# Side-chain replacements in a minibinder against a WXG100 protein

The target, a WXG100 family type VII secretion target from Micrococcaceae: MFELSSLRFSVESYIHSVSAMVTDVEAAHAAVNRCQIPDWKGQAKRRYDAARDEASQTMYRTQQSLHDLLACASAALRAIEDQHVRQISGLDLTGVR

The starting binder, 63 residues long: FFFFFSLLKKLGKENPKNQKFFEELYEDMKSSPSISPERAEEYREELALIVGALSAKEKLEKQ

Predicted starting complex, target first:
Amino acid sequence: MFELSSLRFSVESYIHSVSAMVTDVEAAHAAVNRCQIPDWKGQAKRRYDAARDEASQTMYRTQQSLHDLLACASAALRAIEDQHVRQISGLDLTGVR
Amino acid sequence: FFFFFSLLKKLGKENPKNQKFFEELYEDMKSSPSISPERAEEYREELALIVGALSAKEKLEKQ
Repeated sequence: MFELSSLRFSVESYIHSVSAMVTDVEAAHAAVNRCQIPDWKGQAKRRYDAARDEASQTMYRTQQSLHDLLACASAALRAIEDQHVRQISGLDLTGVR
Repeated sequence: FFFFFSLLKKLGKENPKNQKFFEELYEDMKSSPSISPERAEEYREELALIVGALSAKEKLEKQ
């Protein structure tokens, strides 16, 4: 009933929050890839480049995990919306098929 | 508000191993004859970001 509207709102708010995190992580991934210091040379620079590559891989994996969360949350929202439609249209009055 | 870049830099400063790593890199970079002091200061933020990202990775792995 109105409890589905509250649940729908909560899932929508979660999707909005995760979408904002995706945007931030994508920006961080791009920024990390731009953190090149071509003037700098030597063993310390090679250590920096290895660290940058590790950071880039971490940003990429985080991005993939967040996209997976969005997919799950979107599916949950669709299920909530489908149940809400059934309640409004009376299809679920008796719980009988 | 979690601005992701600020969070990464904070995590780097809170990790003593990675803060030491940052300082070693920055000192080596400043001693490079090919990098002017003005460019070294510009690159400091990039170093801090990378070290912060490593600290964030380590924190996630230690759950």

The site comprised two helical stretches of the target and the loop between them, which included C35, I37, D39 and W40. All three binder helices met this surface. Every structure and outcome here was computed, and none was measured experimentally. Each design was made from the incumbent, the best sequence up to that point.

## Y to R at position 43 and I to N at position 50

Set against the starting binder, this design was predicted to bind less well. Binder Y43 had rested on target I37, and binder I50 among target V32, C35, Y48, A51 and R52. The variant could not be placed reliably. Polar side chains probably suited this largely nonpolar surface poorly, but neither replacement was tested alone.

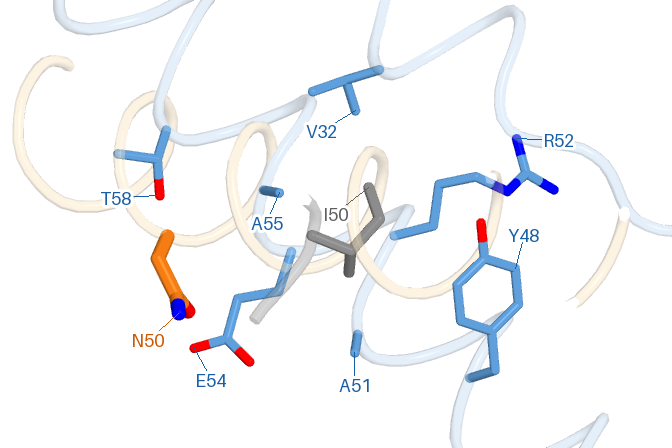
I to N at position 50, overlaid on the earlier pose, with the old side chain gray, the new one orange and target residues, including V32, Y48 and A51, blue. Throughout, dashed lines are the polar contacts of just the one model drawn; a bond that most other predictions lack is treated as absent in the text.

## F to S at position 1

This design ranked far higher for predicted binding and became the incumbent. At the binder's tip, F1 had made no lasting contact, whereas S1 hydrogen-bonded to target D24 through both backbone and side chain. A small hydroxyl group plausibly suited the neighboring carboxylate better than an unengaged aromatic ring.

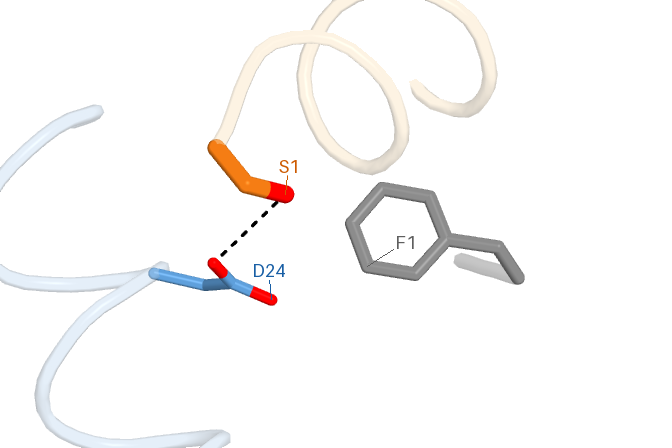
F to S at position 1 beside target D24, with the old binder overlaid on the new pose.

## I to V at position 35 and I to W at position 50

In the predictions, this pair seemed to strongly disfavor complex formation. Binder I35 had lain against target D39 and W40, and binder I50 between the target's helices. No dependable arrangement emerged for the variant. Tryptophan may have been too bulky for that enclosed spot, though the shorter valine could also have contributed.

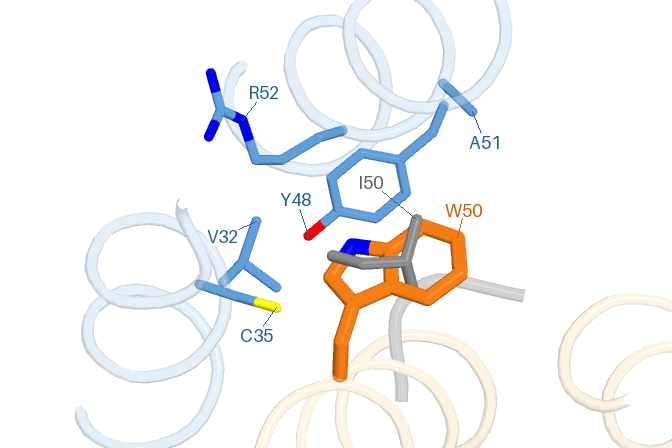
I to W at position 50 among target V32, C35, Y48, A51 and R52.

## E to K at position 46

Modelled binding was far superior to the incumbent's, and the replacement was carried forward. In the binder's third helix, E46 had touched only target C35. Lysine kept that contact, reached target I37 and hydrogen-bonded to the backbone of target Q36. Broader packing, or removal of a negative charge near the loop's backbone carbonyls, may explain the gain.

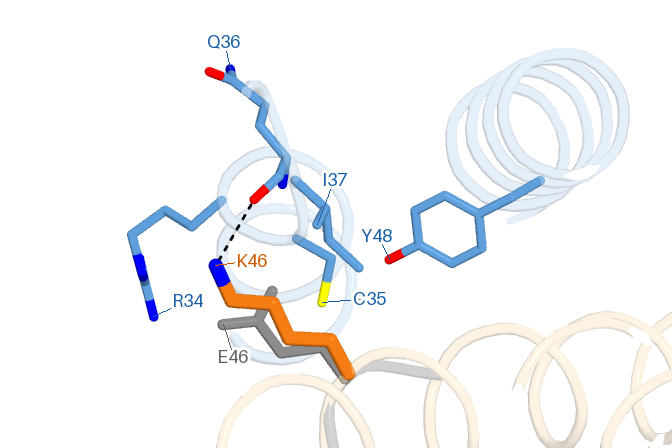
E to K at position 46 near target C35, Q36 and I37.

## I to A at position 35

Benchmarked against the incumbent, this design ranked lower for predicted binding. I35, in a binder loop, had covered target D39 and W40, while alanine held neither. Binder K46 also lost target I37. A methyl group was probably too short to bridge the gap.

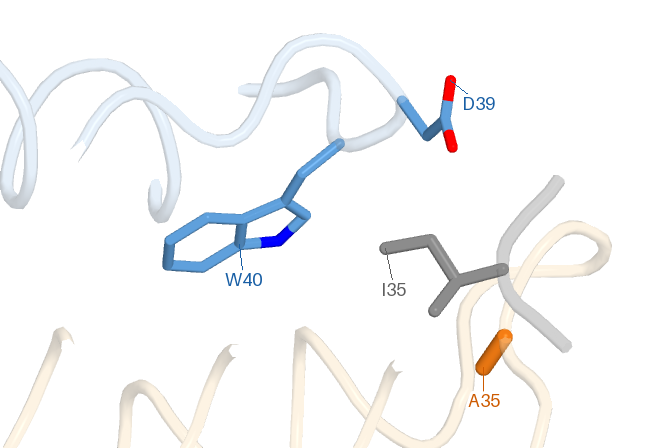
I to A at position 35 beside target D39 and W40.

## F to S at position 2

This replacement seemed to leave predicted complex formation unaffected and was not kept. Neither side chain, at the start of the binder's first helix, made a persistent contact with the target, so there was presumably little to gain or lose.

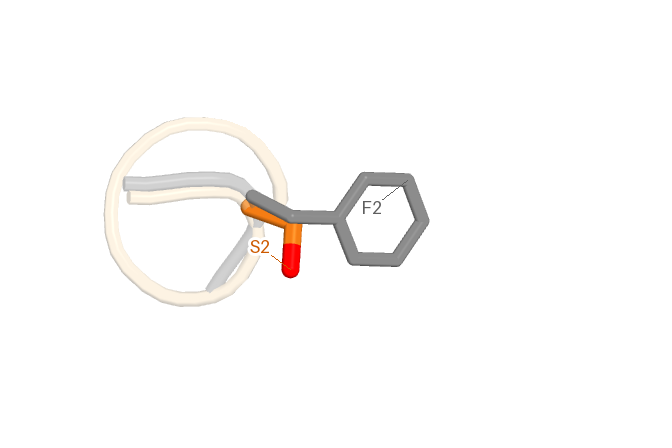
F to S at position 2, with no target residue near enough to draw.

## M to W at position 29 and Y to F at position 43

Set against the incumbent, the pair showed far inferior computed binding. Binder W29 touched target I37 and W40, as methionine had. Binder F43 kept target I37 and added W40 and Y48, but lacked the hydroxyl that had bonded to target D39. Binder S34 and I35 also lost their contacts with D39, suggesting a disturbed fit along the target loop.

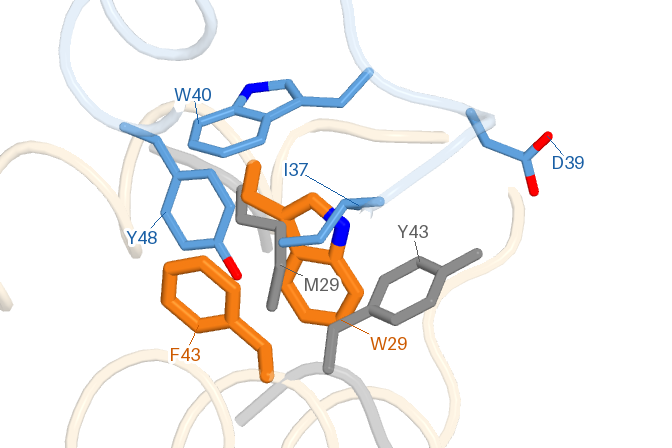
M to W at position 29 and Y to F at position 43, with target I37, D39, W40 and Y48.

## M to W at position 29

Alone, this replacement ranked far below the incumbent for predicted binding. The side chain, in the binder's second helix, kept target W40 but traded I37 for Y48. Binder I35 and Y43 lost their packing against target D39, and binder L47 lost target W40. Tryptophan was thus enough to cause a large drop, perhaps by crowding its neighbors.

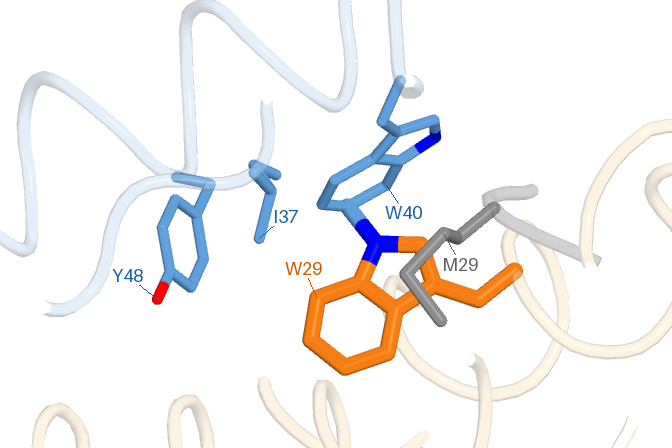
M to W at position 29 near target I37, W40 and Y48.

## F to L at position 21 and M to V at position 29

Relative to the incumbent, these replacements were predicted to strongly disfavor the complex. Binder F21 had leaned on target R47 and A51, but leucine only grazed R47. Binder V29 retained target W40 and lost I37. Both smaller side chains covered less of the target, and their effects could not be separated.

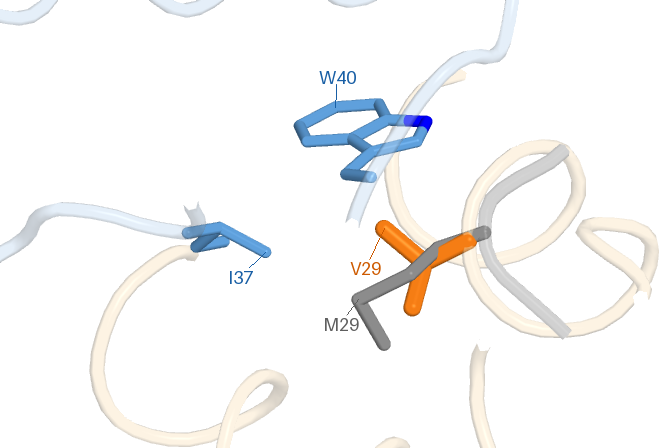
M to V at position 29 beside target I37 and W40.

## S to F at position 1 and K to Q at position 46

Predicted binding was far inferior to the incumbent's. Binder F1 kept the backbone hydrogen bond to target D24 but could not supply serine's side-chain bond. Binder Q46 touched target C35 alone, giving up Q36 and I37. Both earlier improvements were removed together, so either replacement could have driven the decline.

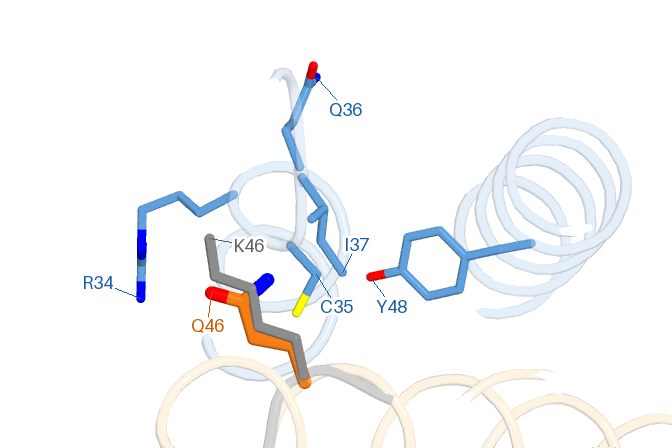
K to Q at position 46 near target C35, Q36 and I37.

## L to F at position 47

The design ranked about equally for predicted binding, and the incumbent stayed. In the binder's third helix, phenylalanine preserved leucine's contacts with target W40 and Y48 and added I37. Among other shifts, binder E24 lost its salt bridge to target R47. The gains and losses may have cancelled.

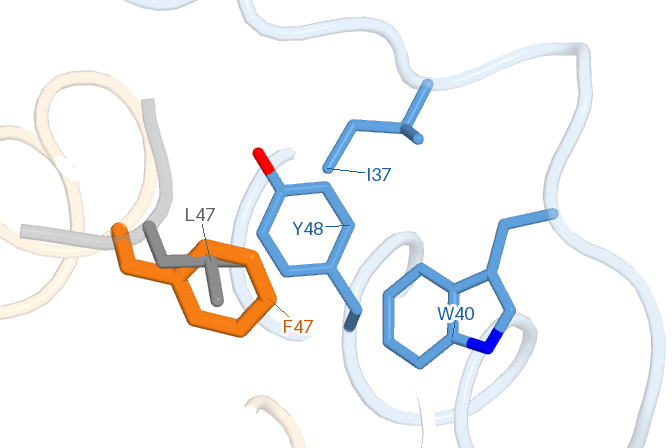
L to F at position 47 among target I37, W40 and Y48.

## L to H at position 54

This replacement seemed to disfavor the modelled complex. Like leucine, histidine in the binder's third helix met target A51 and E54, and it added a hydrogen bond to the latter. Elsewhere, binder S1 lost a hydrogen bond to target D24. The new bond may not have repaid the cost of partly burying a polar ring.

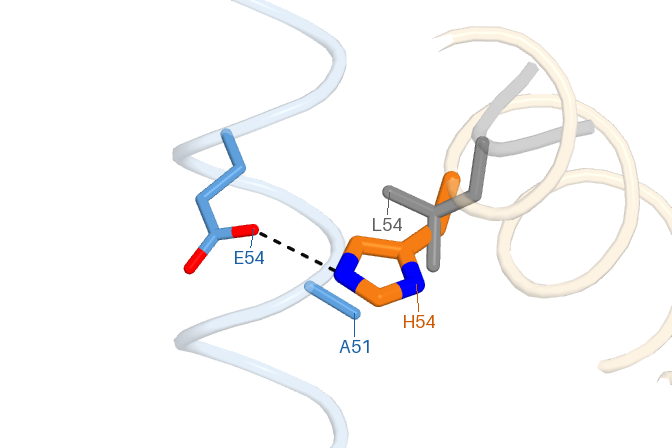
L to H at position 54 beside target A51 and E54.

## L to R at position 47

Against the incumbent, computed binding was far inferior. The binder's leucine had nestled against target W40 and Y48, whereas arginine found no stable partner on the target. Binder E24 lost its salt bridge, and binder Y43 its hold on target D39. Since phenylalanine had been tolerated, this position probably needed a nonpolar side chain.

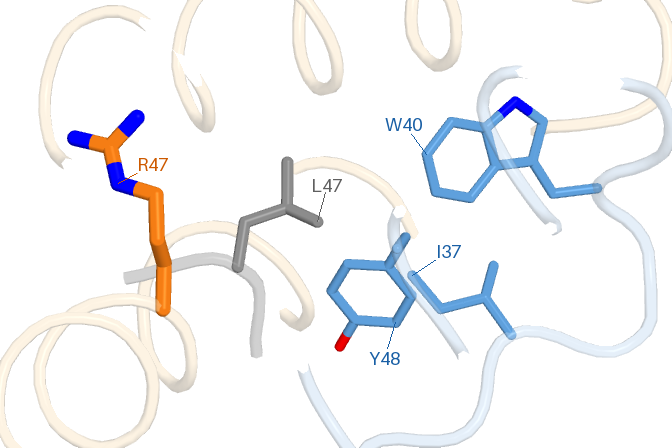
L to R at position 47 near target I37, W40 and Y48.

## S to D at position 32

This design ranked level with the incumbent for predicted binding and was set aside. Binder S32, in a loop, had only brushed target D39 and W40. Aspartate settled against W40 and hydrogen-bonded to the backbone of target K41, but binder S34 lost its bond to the backbone of target D39, an apparently even exchange.

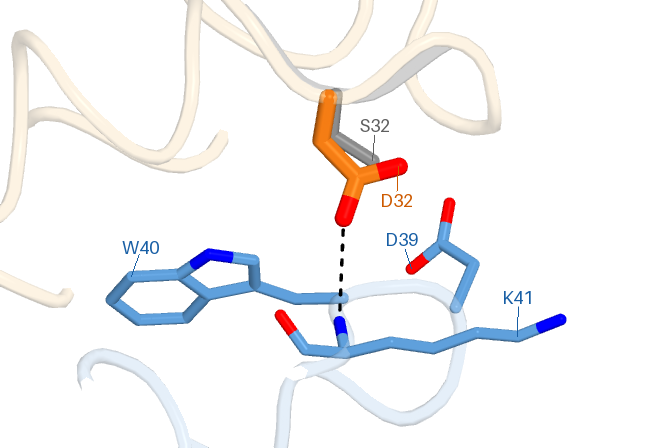
S to D at position 32 with target D39, W40 and K41.

## K to I at position 46

Predicted complex formation seemed unaffected, so lysine stayed. Binder I46 lay against target A31, V32 and C35, without lysine's contact with target I37 or its bond to Q36. Neither that bond nor a positive charge therefore appeared essential, and nonpolar packing could apparently substitute.

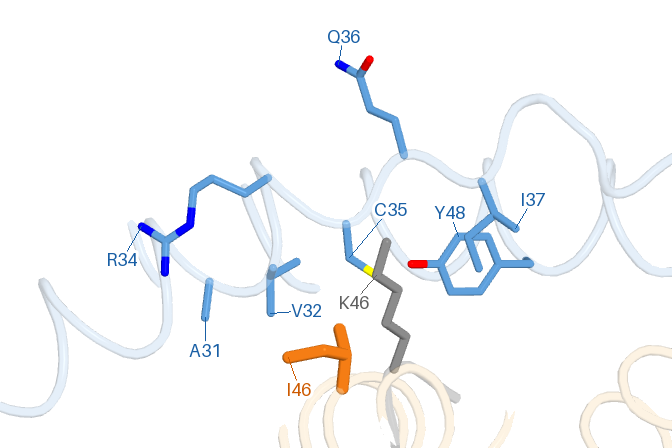
K to I at position 46 near target A31, V32, C35, Q36 and I37.

## F to S at position 2 and A to F at position 56

Modelled binding was superior to the incumbent's, and both replacements were carried forward. Binder A56 had made no regular contact, but phenylalanine reached from the third helix to target T58, M59 and T62. Binder S2 merely skimmed target D24, and binder S1 lost a hydrogen bond to it. Because the position 2 replacement had been neutral alone, the ring's added packing was the likelier source of the gain.

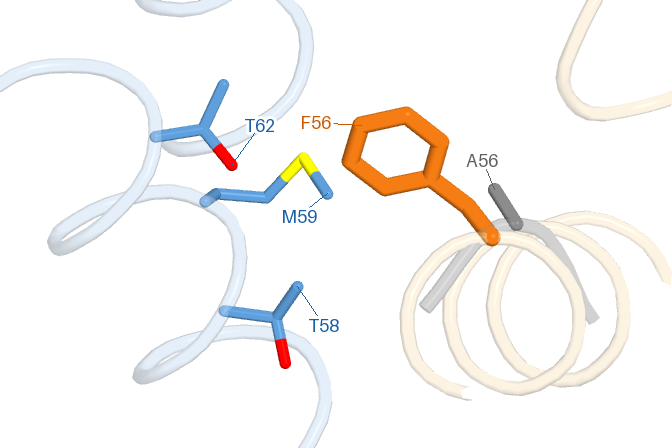
A to F at position 56 beside target T58, M59 and T62.

## S to I at position 34

Benchmarked against the new incumbent, this design ranked about equally for predicted binding and was not adopted. Binder S34, in a loop, had hydrogen-bonded to the backbone of target D39. Isoleucine rested against that residue instead, which seemed to serve about as well.

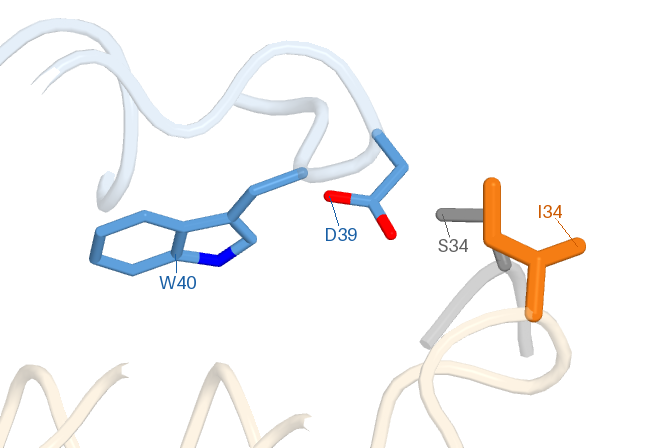
S to I at position 34 near target D39 and W40.

## F to W at position 4 and F to L at position 21

Relative to the incumbent, this pair was predicted to disfavor complex formation. In the binder's first helix, W4 kept phenylalanine's contacts with target D24, V25 and A28 but lost M59. Binder L21 again gave up target A51 and scarcely reached R47. Either loss could have mattered, and new contacts from binder D28 apparently did not compensate.

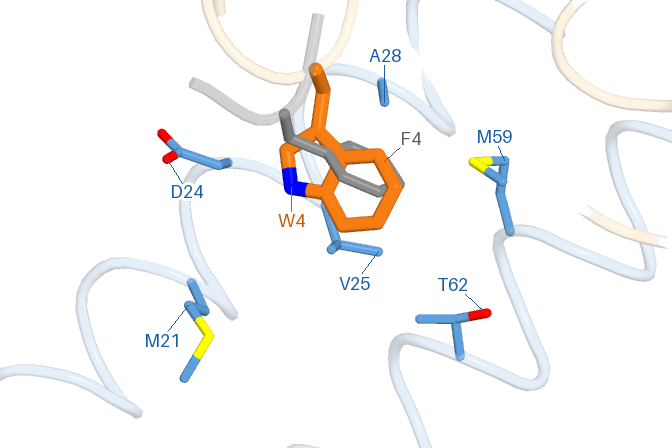
F to W at position 4 with target D24, V25, A28 and M59.

## The resulting design

The best design carried F to S at positions 1 and 2, E to K at position 46 and A to F at position 56. It ranked far above the start for predicted binding, and its interface was modelled with confidence.

Its sequence: SSFFFSLLKKLGKENPKNQKFFEELYEDMKSSPSISPERAEEYREKLALIVGALSFKEKLEKQ

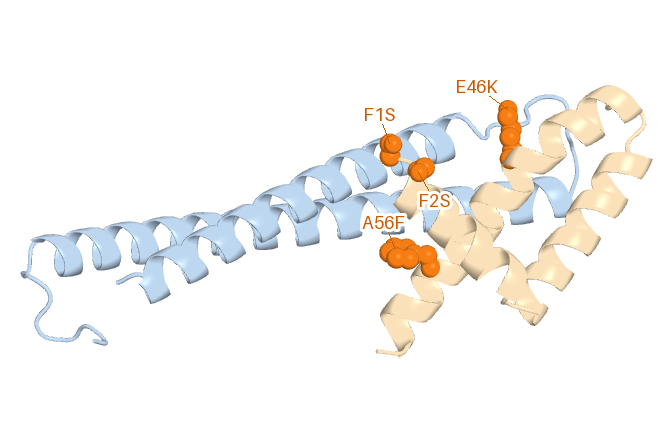
The whole final complex, with the target pale blue, the binder pale orange and the side chains that differ from the start as orange spheres.

## What the target wants from a binder

The predictions favored a nonpolar center against target W40, Y48 and their neighbors: binder M29, I35, I50, and leucine or phenylalanine at 47. Around it, binder F4, F5 and F21 covered the target's helices, binder E24 paired with target R47, and binder R39 and Y43 engaged target D39, although none of these surrounding residues was tested alone.

They also favored serine over phenylalanine at binder position 1, lysine or isoleucine over glutamate at 46, and probably an aromatic ring at 56 to reach target T58, M59 and T62. Binder positions 2, 32 and 34 tolerated the replacements tried.

The predictions argued against tryptophan at binder position 29, alanine at 35, arginine at 47 and histidine at 54. Asparagine or tryptophan at 50 and leucine at 21 also looked unfavorable, but were seen only alongside other replacements. An added hydrogen bond or contact did not by itself ensure better predicted binding, since others were often lost in exchange.